How can a small helical protein grip a site made mostly of loops, where nonpolar side chains lie among exposed backbone groups and a few charges? It must cover the greasy patches without stranding polar atoms away from water. The target here is a HipA N-terminal subdomain 1 domain-containing protein from Pirellulaceae, and the binder is an 80-residue minibinder. Every structure and effect described is computed, with nothing measured in a lab.

Target sequence, possibly one domain of the protein: MLDKVLRYLRGVSSGRGTEGIDRSNDAEFVLVLGRLPMLILSRNPQGWTMRYTEAFKKQSRIAPLVPFPDVNKIYRSPELWPFFSVRIPSIARPEVQRTVREEHLDYDDVAAMLRRFGRKSIADPFELRPTAHSNELIGAS

Starting binder: SPPSEKEKKTIKKINRMLREYRKALKKLLKRKDFAKAQVYVDNLQNWEQAMDVLGVDNEKLKRRLKKSYRSVKKLVKENQ

Each mutant is compared with the parent sequence, meaning the best design up to that point.

## Tryptophan 47

Q: What does W to H at position 47, in the binder's second helix, do?

A: The predicted effect is neutral, so the parent sequence stays. Histidine keeps tryptophan's packing on target D124 and P125 and adds a hydrogen bond to the A123 backbone. That bond may offset the smaller ring surface.

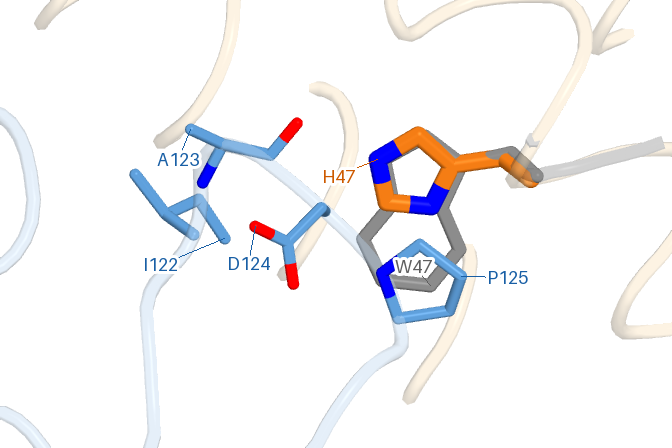
W to H at position 47, with the old side chain gray, the new one orange, and target I122, A123, D124 and P125 blue. In every panel, a dashed line is a polar contact in that particular model; the discussion ignores those that don't recur across predictions.

## Glutamate 20

Q: How does E to F at position 20, in the first helix, fare?

A: It is computed to be favorable and is carried forward. E20 lay against target I122, yet phenylalanine makes no steady target contact. Binder R16 now reaches I122 and W47 bonds to the A123 backbone, while Y21 and Y40 leave I122 and N43 leaves target F83. Removing a charge beside a nonpolar residue may help, as may the rearrangement.

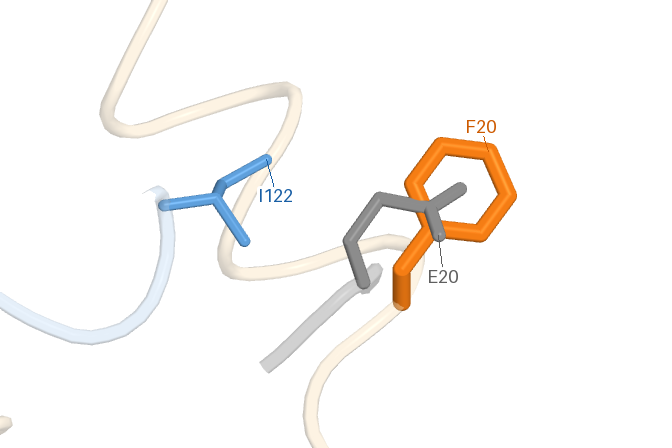
E to F at position 20, beside target I122.

## Aspartate 52

Q: Does D to E at position 52, in the second helix, matter?

A: Yes, the predicted effect is negative, and the mutant is dropped. D52 has a backbone hydrogen bond with target R61, whereas the longer glutamate only grazes that residue. Keeping the charge does not preserve the contact.

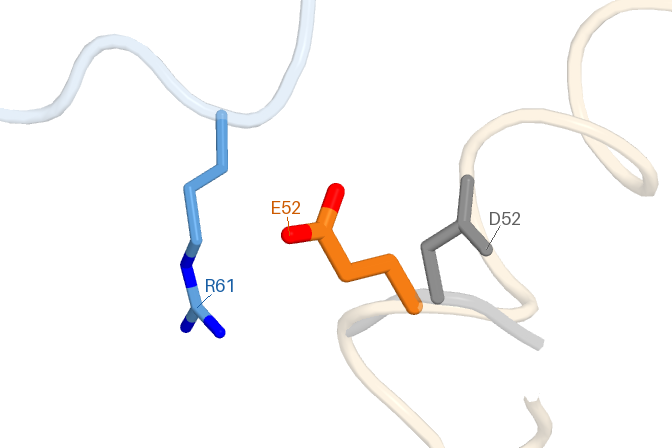
D to E at position 52, beside target R61.

## Asparagine 46

Q: What follows from N to D at position 46, midway along the second helix?

A: The mutation is computed to be unfavorable and is discarded. Both residues rest on target P125 and F126. Their shapes are similar, so the likely cost is a charge pressed against nonpolar rings.

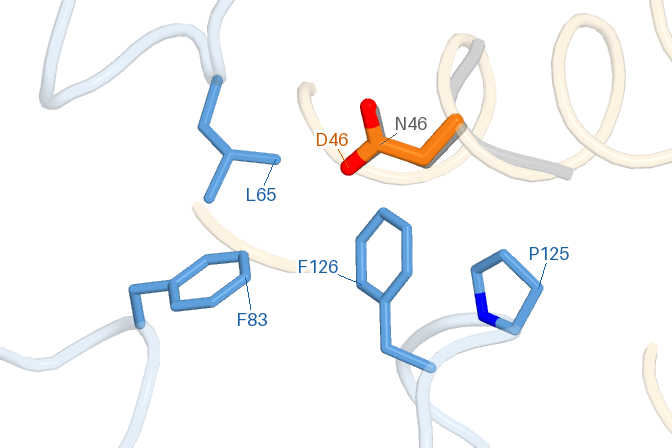
N to D at position 46, with target L65, F83, P125 and F126.

## Leucine 54

Q: And L to M at position 54, at the end of the second helix?

A: Its predicted effect is negative, leaving the parent sequence in place. Leucine just brushes target G34, and methionine just brushes L33. Such faint contacts do not explain the loss.

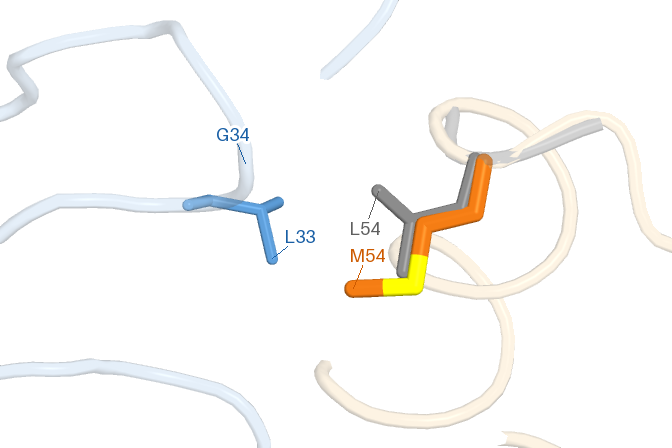
L to M at position 54, near target L33 and G34.

## Glutamine 49

Q: What comes of V replacing Q at position 49, in the second helix?

A: Q to V is computed to be strongly unfavorable and is not kept. Glutamine packs on target I62 and hydrogen-bonds to the A63 backbone. Valine keeps the packing but has no polar group, so the missing bond is a plausible cause.

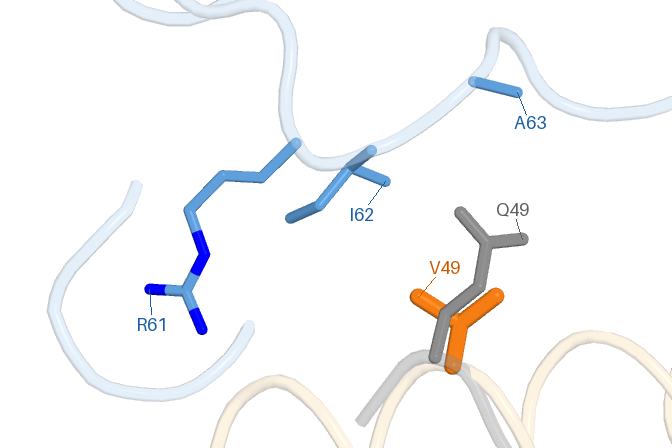
Q to V at position 49, with target R61, I62 and A63.

## Aspartate 42

Q: What does D to Y at position 42, in the second helix, change?

A: The predicted effect is negligible, and D42 stays. Aspartate touches target V66, and the larger ring reaches P67 too. Meanwhile binder N43 loses its bond to the A123 backbone, perhaps cancelling any gain.

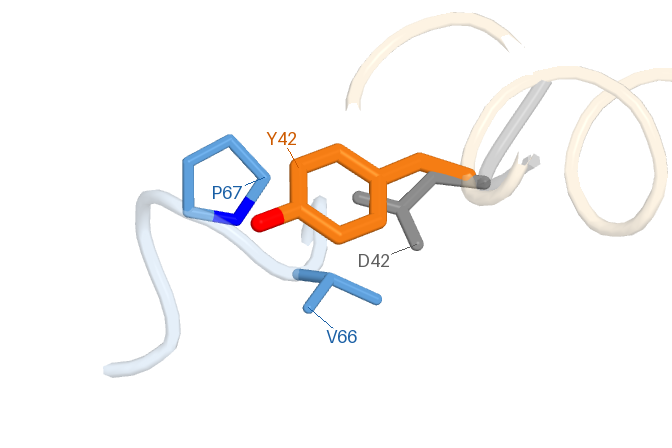
D to Y at position 42, beside target V66 and P67.

## Lysine 36

Q: How does K to L at position 36, early in the second helix, turn out?

A: The predicted effect is strongly negative, so lysine remains. Either side chain packs on target V86, though binder Q49 slips off I62 in the mutant. Lysine may suit this spot by offering a carbon chain for packing and a charged tip for water.

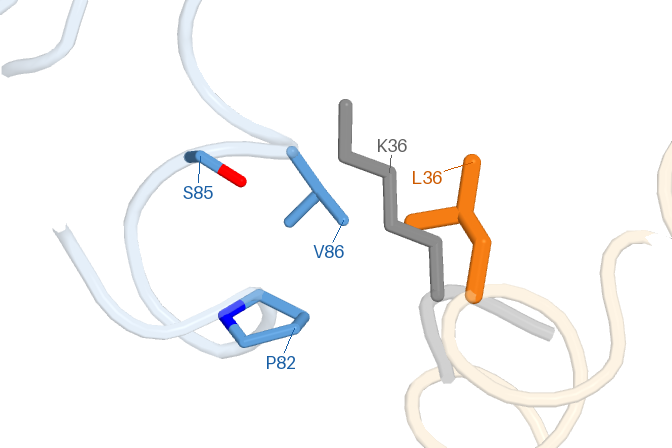
K to L at position 36, with target P82, S85 and V86.

## Methionine 17

Q: What is the effect of M to A at position 17, in the first helix?

A: It is computed to be favorable, and this mutant becomes the parent sequence. Methionine packed on target I122, which alanine scarcely reaches. Binder F20 now packs on A123, although W47 loses its bond there. A small residue may leave room for the phenylalanine to settle.

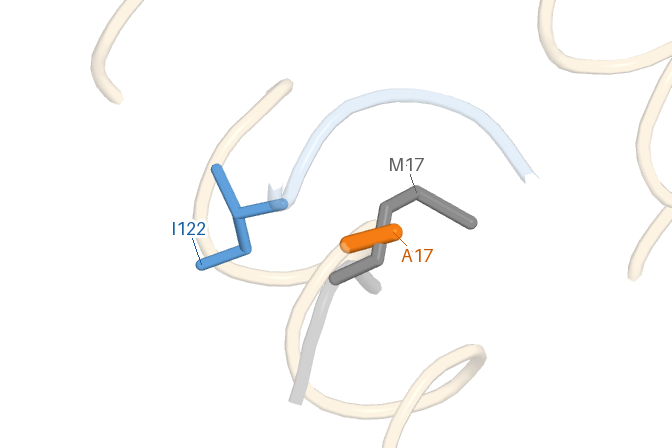
M to A at position 17, beside target I122.

## Phenylalanine 20

Q: What about F to M at position 20?

A: This mutation is computed to be unfavorable, so F20 stays. The ring now covers target I122 and A123, while methionine reaches only I122. Binder R16 also leaves I122, though N43 regains F83. A broad, rigid ring seems to fit this loop better than a flexible chain.

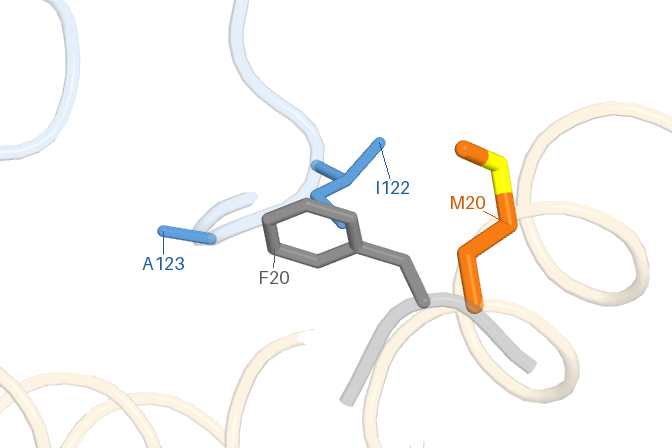
F to M at position 20, with target I122 and A123.

## Lysine 36

Q: How does K to M at position 36 compare with the parent sequence?

A: It is computed to be strongly unfavorable and is set aside. Methionine packs on target V86 just as lysine does, so the contacts offer no explanation. Leucine and methionine both remove the positive charge, which suggests that the charge matters.

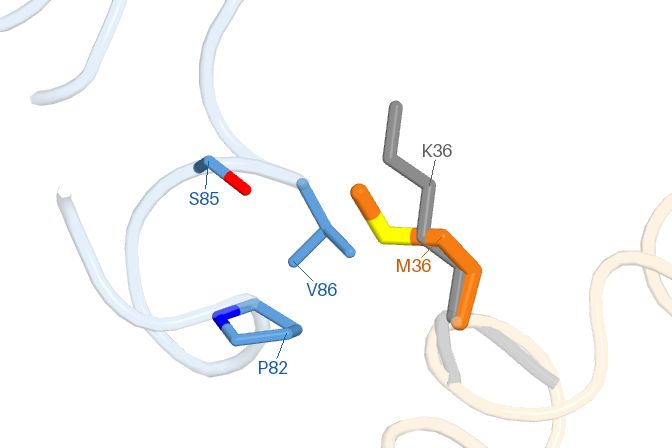
K to M at position 36, with target P82, S85 and V86.

## Alanine 17

Q: What happens with A to Q at position 17?

A: The predicted effect is strongly negative, and alanine stays. Where alanine grazed target I122, glutamine bonds to the S121 backbone. Binder Y21 gains I122 and N43 gains F83, but R16 leaves I122, F20 leaves A123, and Y21 loses a bond to the A123 backbone. Binder K13 also nears the like-charged target K120. Bulk here probably displaces the first helix.

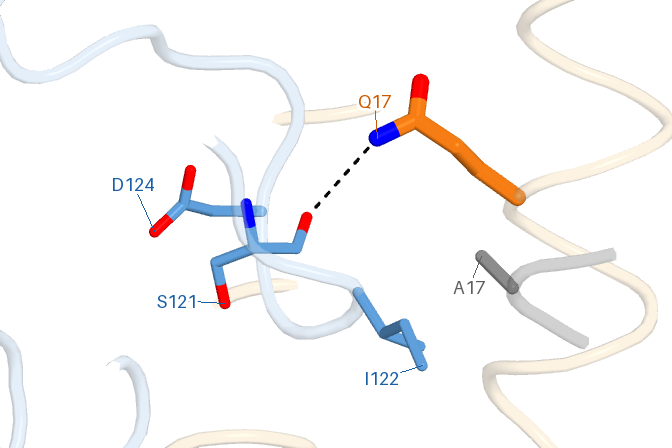
A to Q at position 17, with target S121, I122 and D124.

## Aspartate 42

Q: Does D to I at position 42 make a difference?

A: Yes, it is computed to be strongly unfavorable and is dropped. Isoleucine adds target P67 to the V66 contact, as the tolerated tyrosine did, so contacts do not account for this. Its branching next to the backbone may fit poorly here.

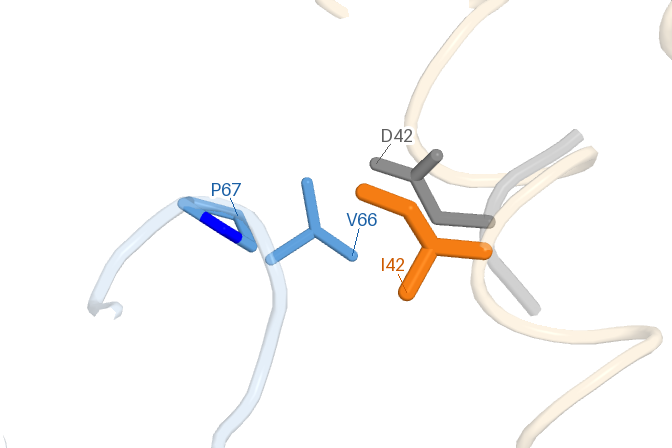
D to I at position 42, beside target V66 and P67.

## Tyrosine 21

Q: What results from Y to N at position 21, in the first helix?

A: The predicted effect is positive, and the mutation joins the parent sequence. Both residues pack on target A123 and bond to its backbone. With asparagine, binder W47 does both as well, and D52 forms a salt bridge with target R61. The smaller side chain may let the second helix seat better.

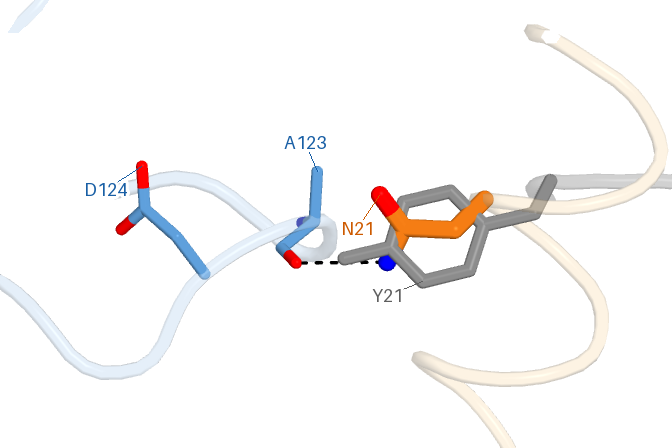
Y to N at position 21, with target A123 and D124.

## Aspartate 42

Q: How does D to N at position 42 fare?

A: It is computed to be neutral and is not adopted. The amide touches target V66 as the acid did, so the negative charge appears dispensable.

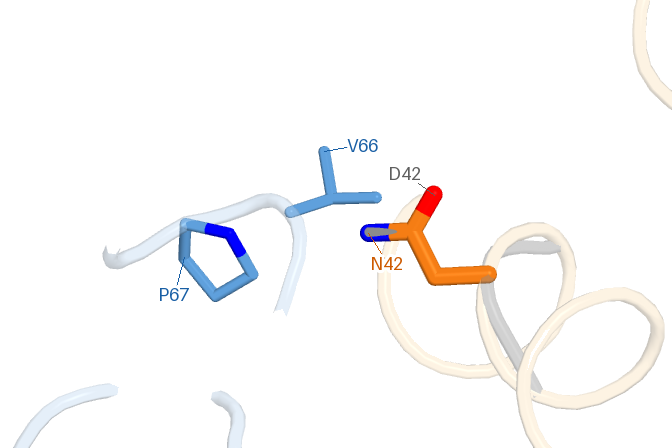
D to N at position 42, beside target V66 and P67.

## Asparagine 21

Q: What does N to E at position 21 do?

A: The mutation is computed to be unfavorable, so N21 remains. Glutamate gives up the bond to target A123 and hardly touches it, and binder D52 loses its salt bridge. A carboxylate cannot donate a hydrogen bond to a backbone carbonyl, and nearby target D124 may repel it.

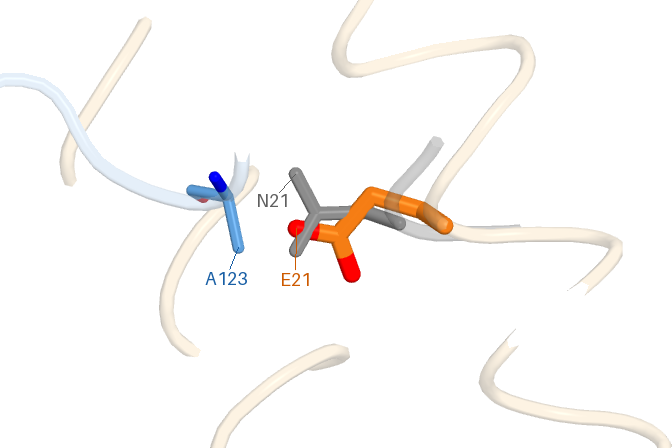
N to E at position 21, beside target A123.

## Aspartate 52

Q: And D to P at position 52?

A: The predicted effect is about nil, and D52 stays. Proline trades the salt bridge with target R61 for a glancing touch, while binder Q49 gains packing on A63 and N43 loses packing on A123. The bridge seems optional, so weaker contact with R61 cannot alone explain the earlier glutamate result.

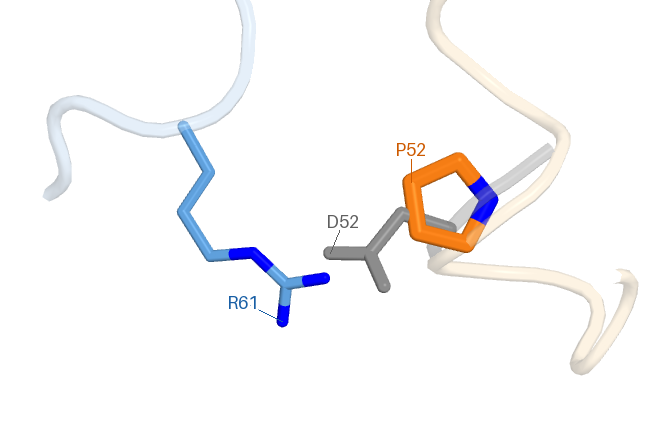
D to P at position 52, beside target R61.

## Aspartate 42

Q: What comes of D to G at position 42?

A: It is computed to make little difference, and the parent sequence stands. Glycine has no steady contact with target V66, binder V39 leaves V86, and N43 loses its bond to A123. Packing at position 42 apparently contributes little.

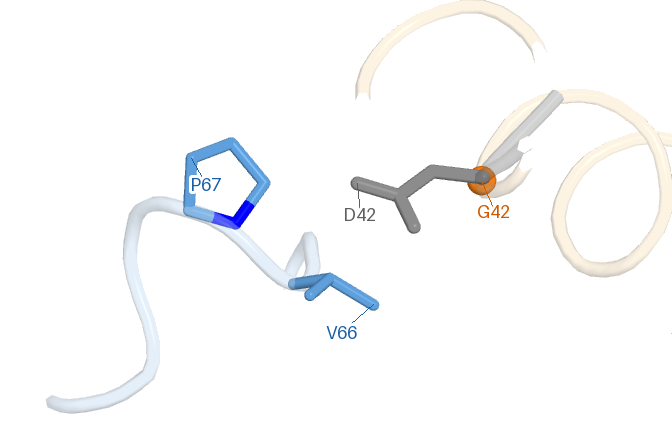
D to G at position 42, near target V66 and P67.

## Asparagine 21

Q: How does N to L at position 21 turn out?

A: The predicted effect is neutral, so asparagine is retained. Leucine packs on target A123 without the hydrogen bond, and the D52 salt bridge disappears. Modest size and lack of charge therefore seem to matter more here than either interaction.

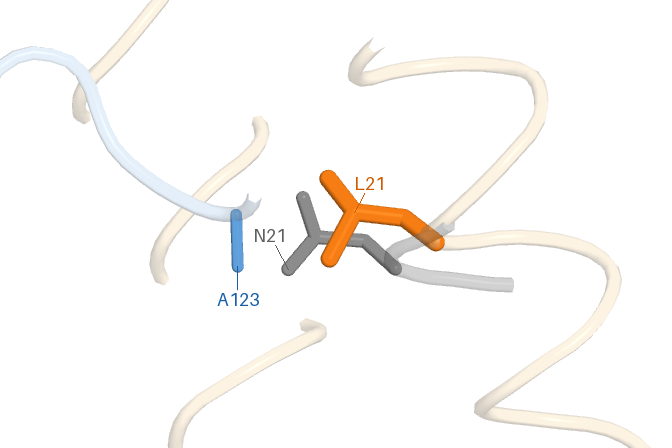
N to L at position 21, beside target A123.

## What the predictions favor

The best design carries E to F at position 20, M to A at position 17 and Y to N at position 21. Together they are computed to be strongly favorable relative to the start, with a confidently modelled interface.

Final binder: SPPSEKEKKTIKKINRALRFNRKALKKLLKRKDFAKAQVYVDNLQNWEQAMDVLGVDNEKLKRRLKKSYRSVKKLVKENQ

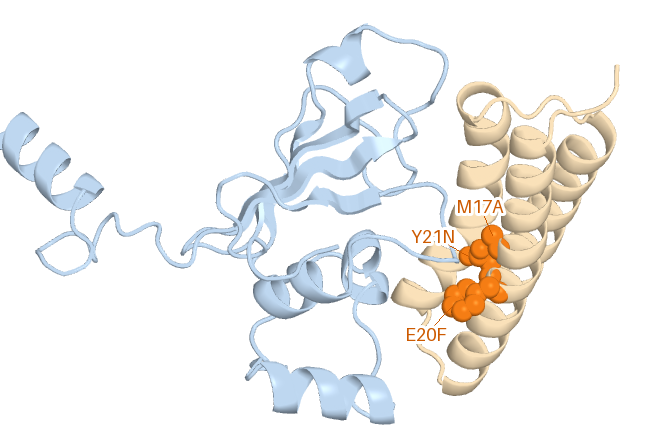
The final complex, with the target pale blue, the binder pale orange and the side chains that differ from the start as orange spheres.

The binder's second helix carries most of the interface. Its V39 and Y40 cover the target helix around V86, N43 and W47 bond to the A123 backbone, and A50, V53 and L54 gather on target L33. Of these, only positions 47 and 54 were varied: histidine can stand in at 47, while leucine is preferred to methionine at 54.

On this helix the predictions favor lysine at 36, a neutral amide at 46 against target P125 and F126, and glutamine at 49 to reach the A63 backbone. Positions 42 and 52 are more permissive, apart from isoleucine at 42 and glutamate at 52.

Facing target I122 and A123, the first helix does best with a small residue at 17, an aromatic ring at 20 and a medium-sized, uncharged residue at 21. The predictions argue against long side chains at 17, acids at 20, 21 and 46, and nonpolar replacements for binder K36 or Q49.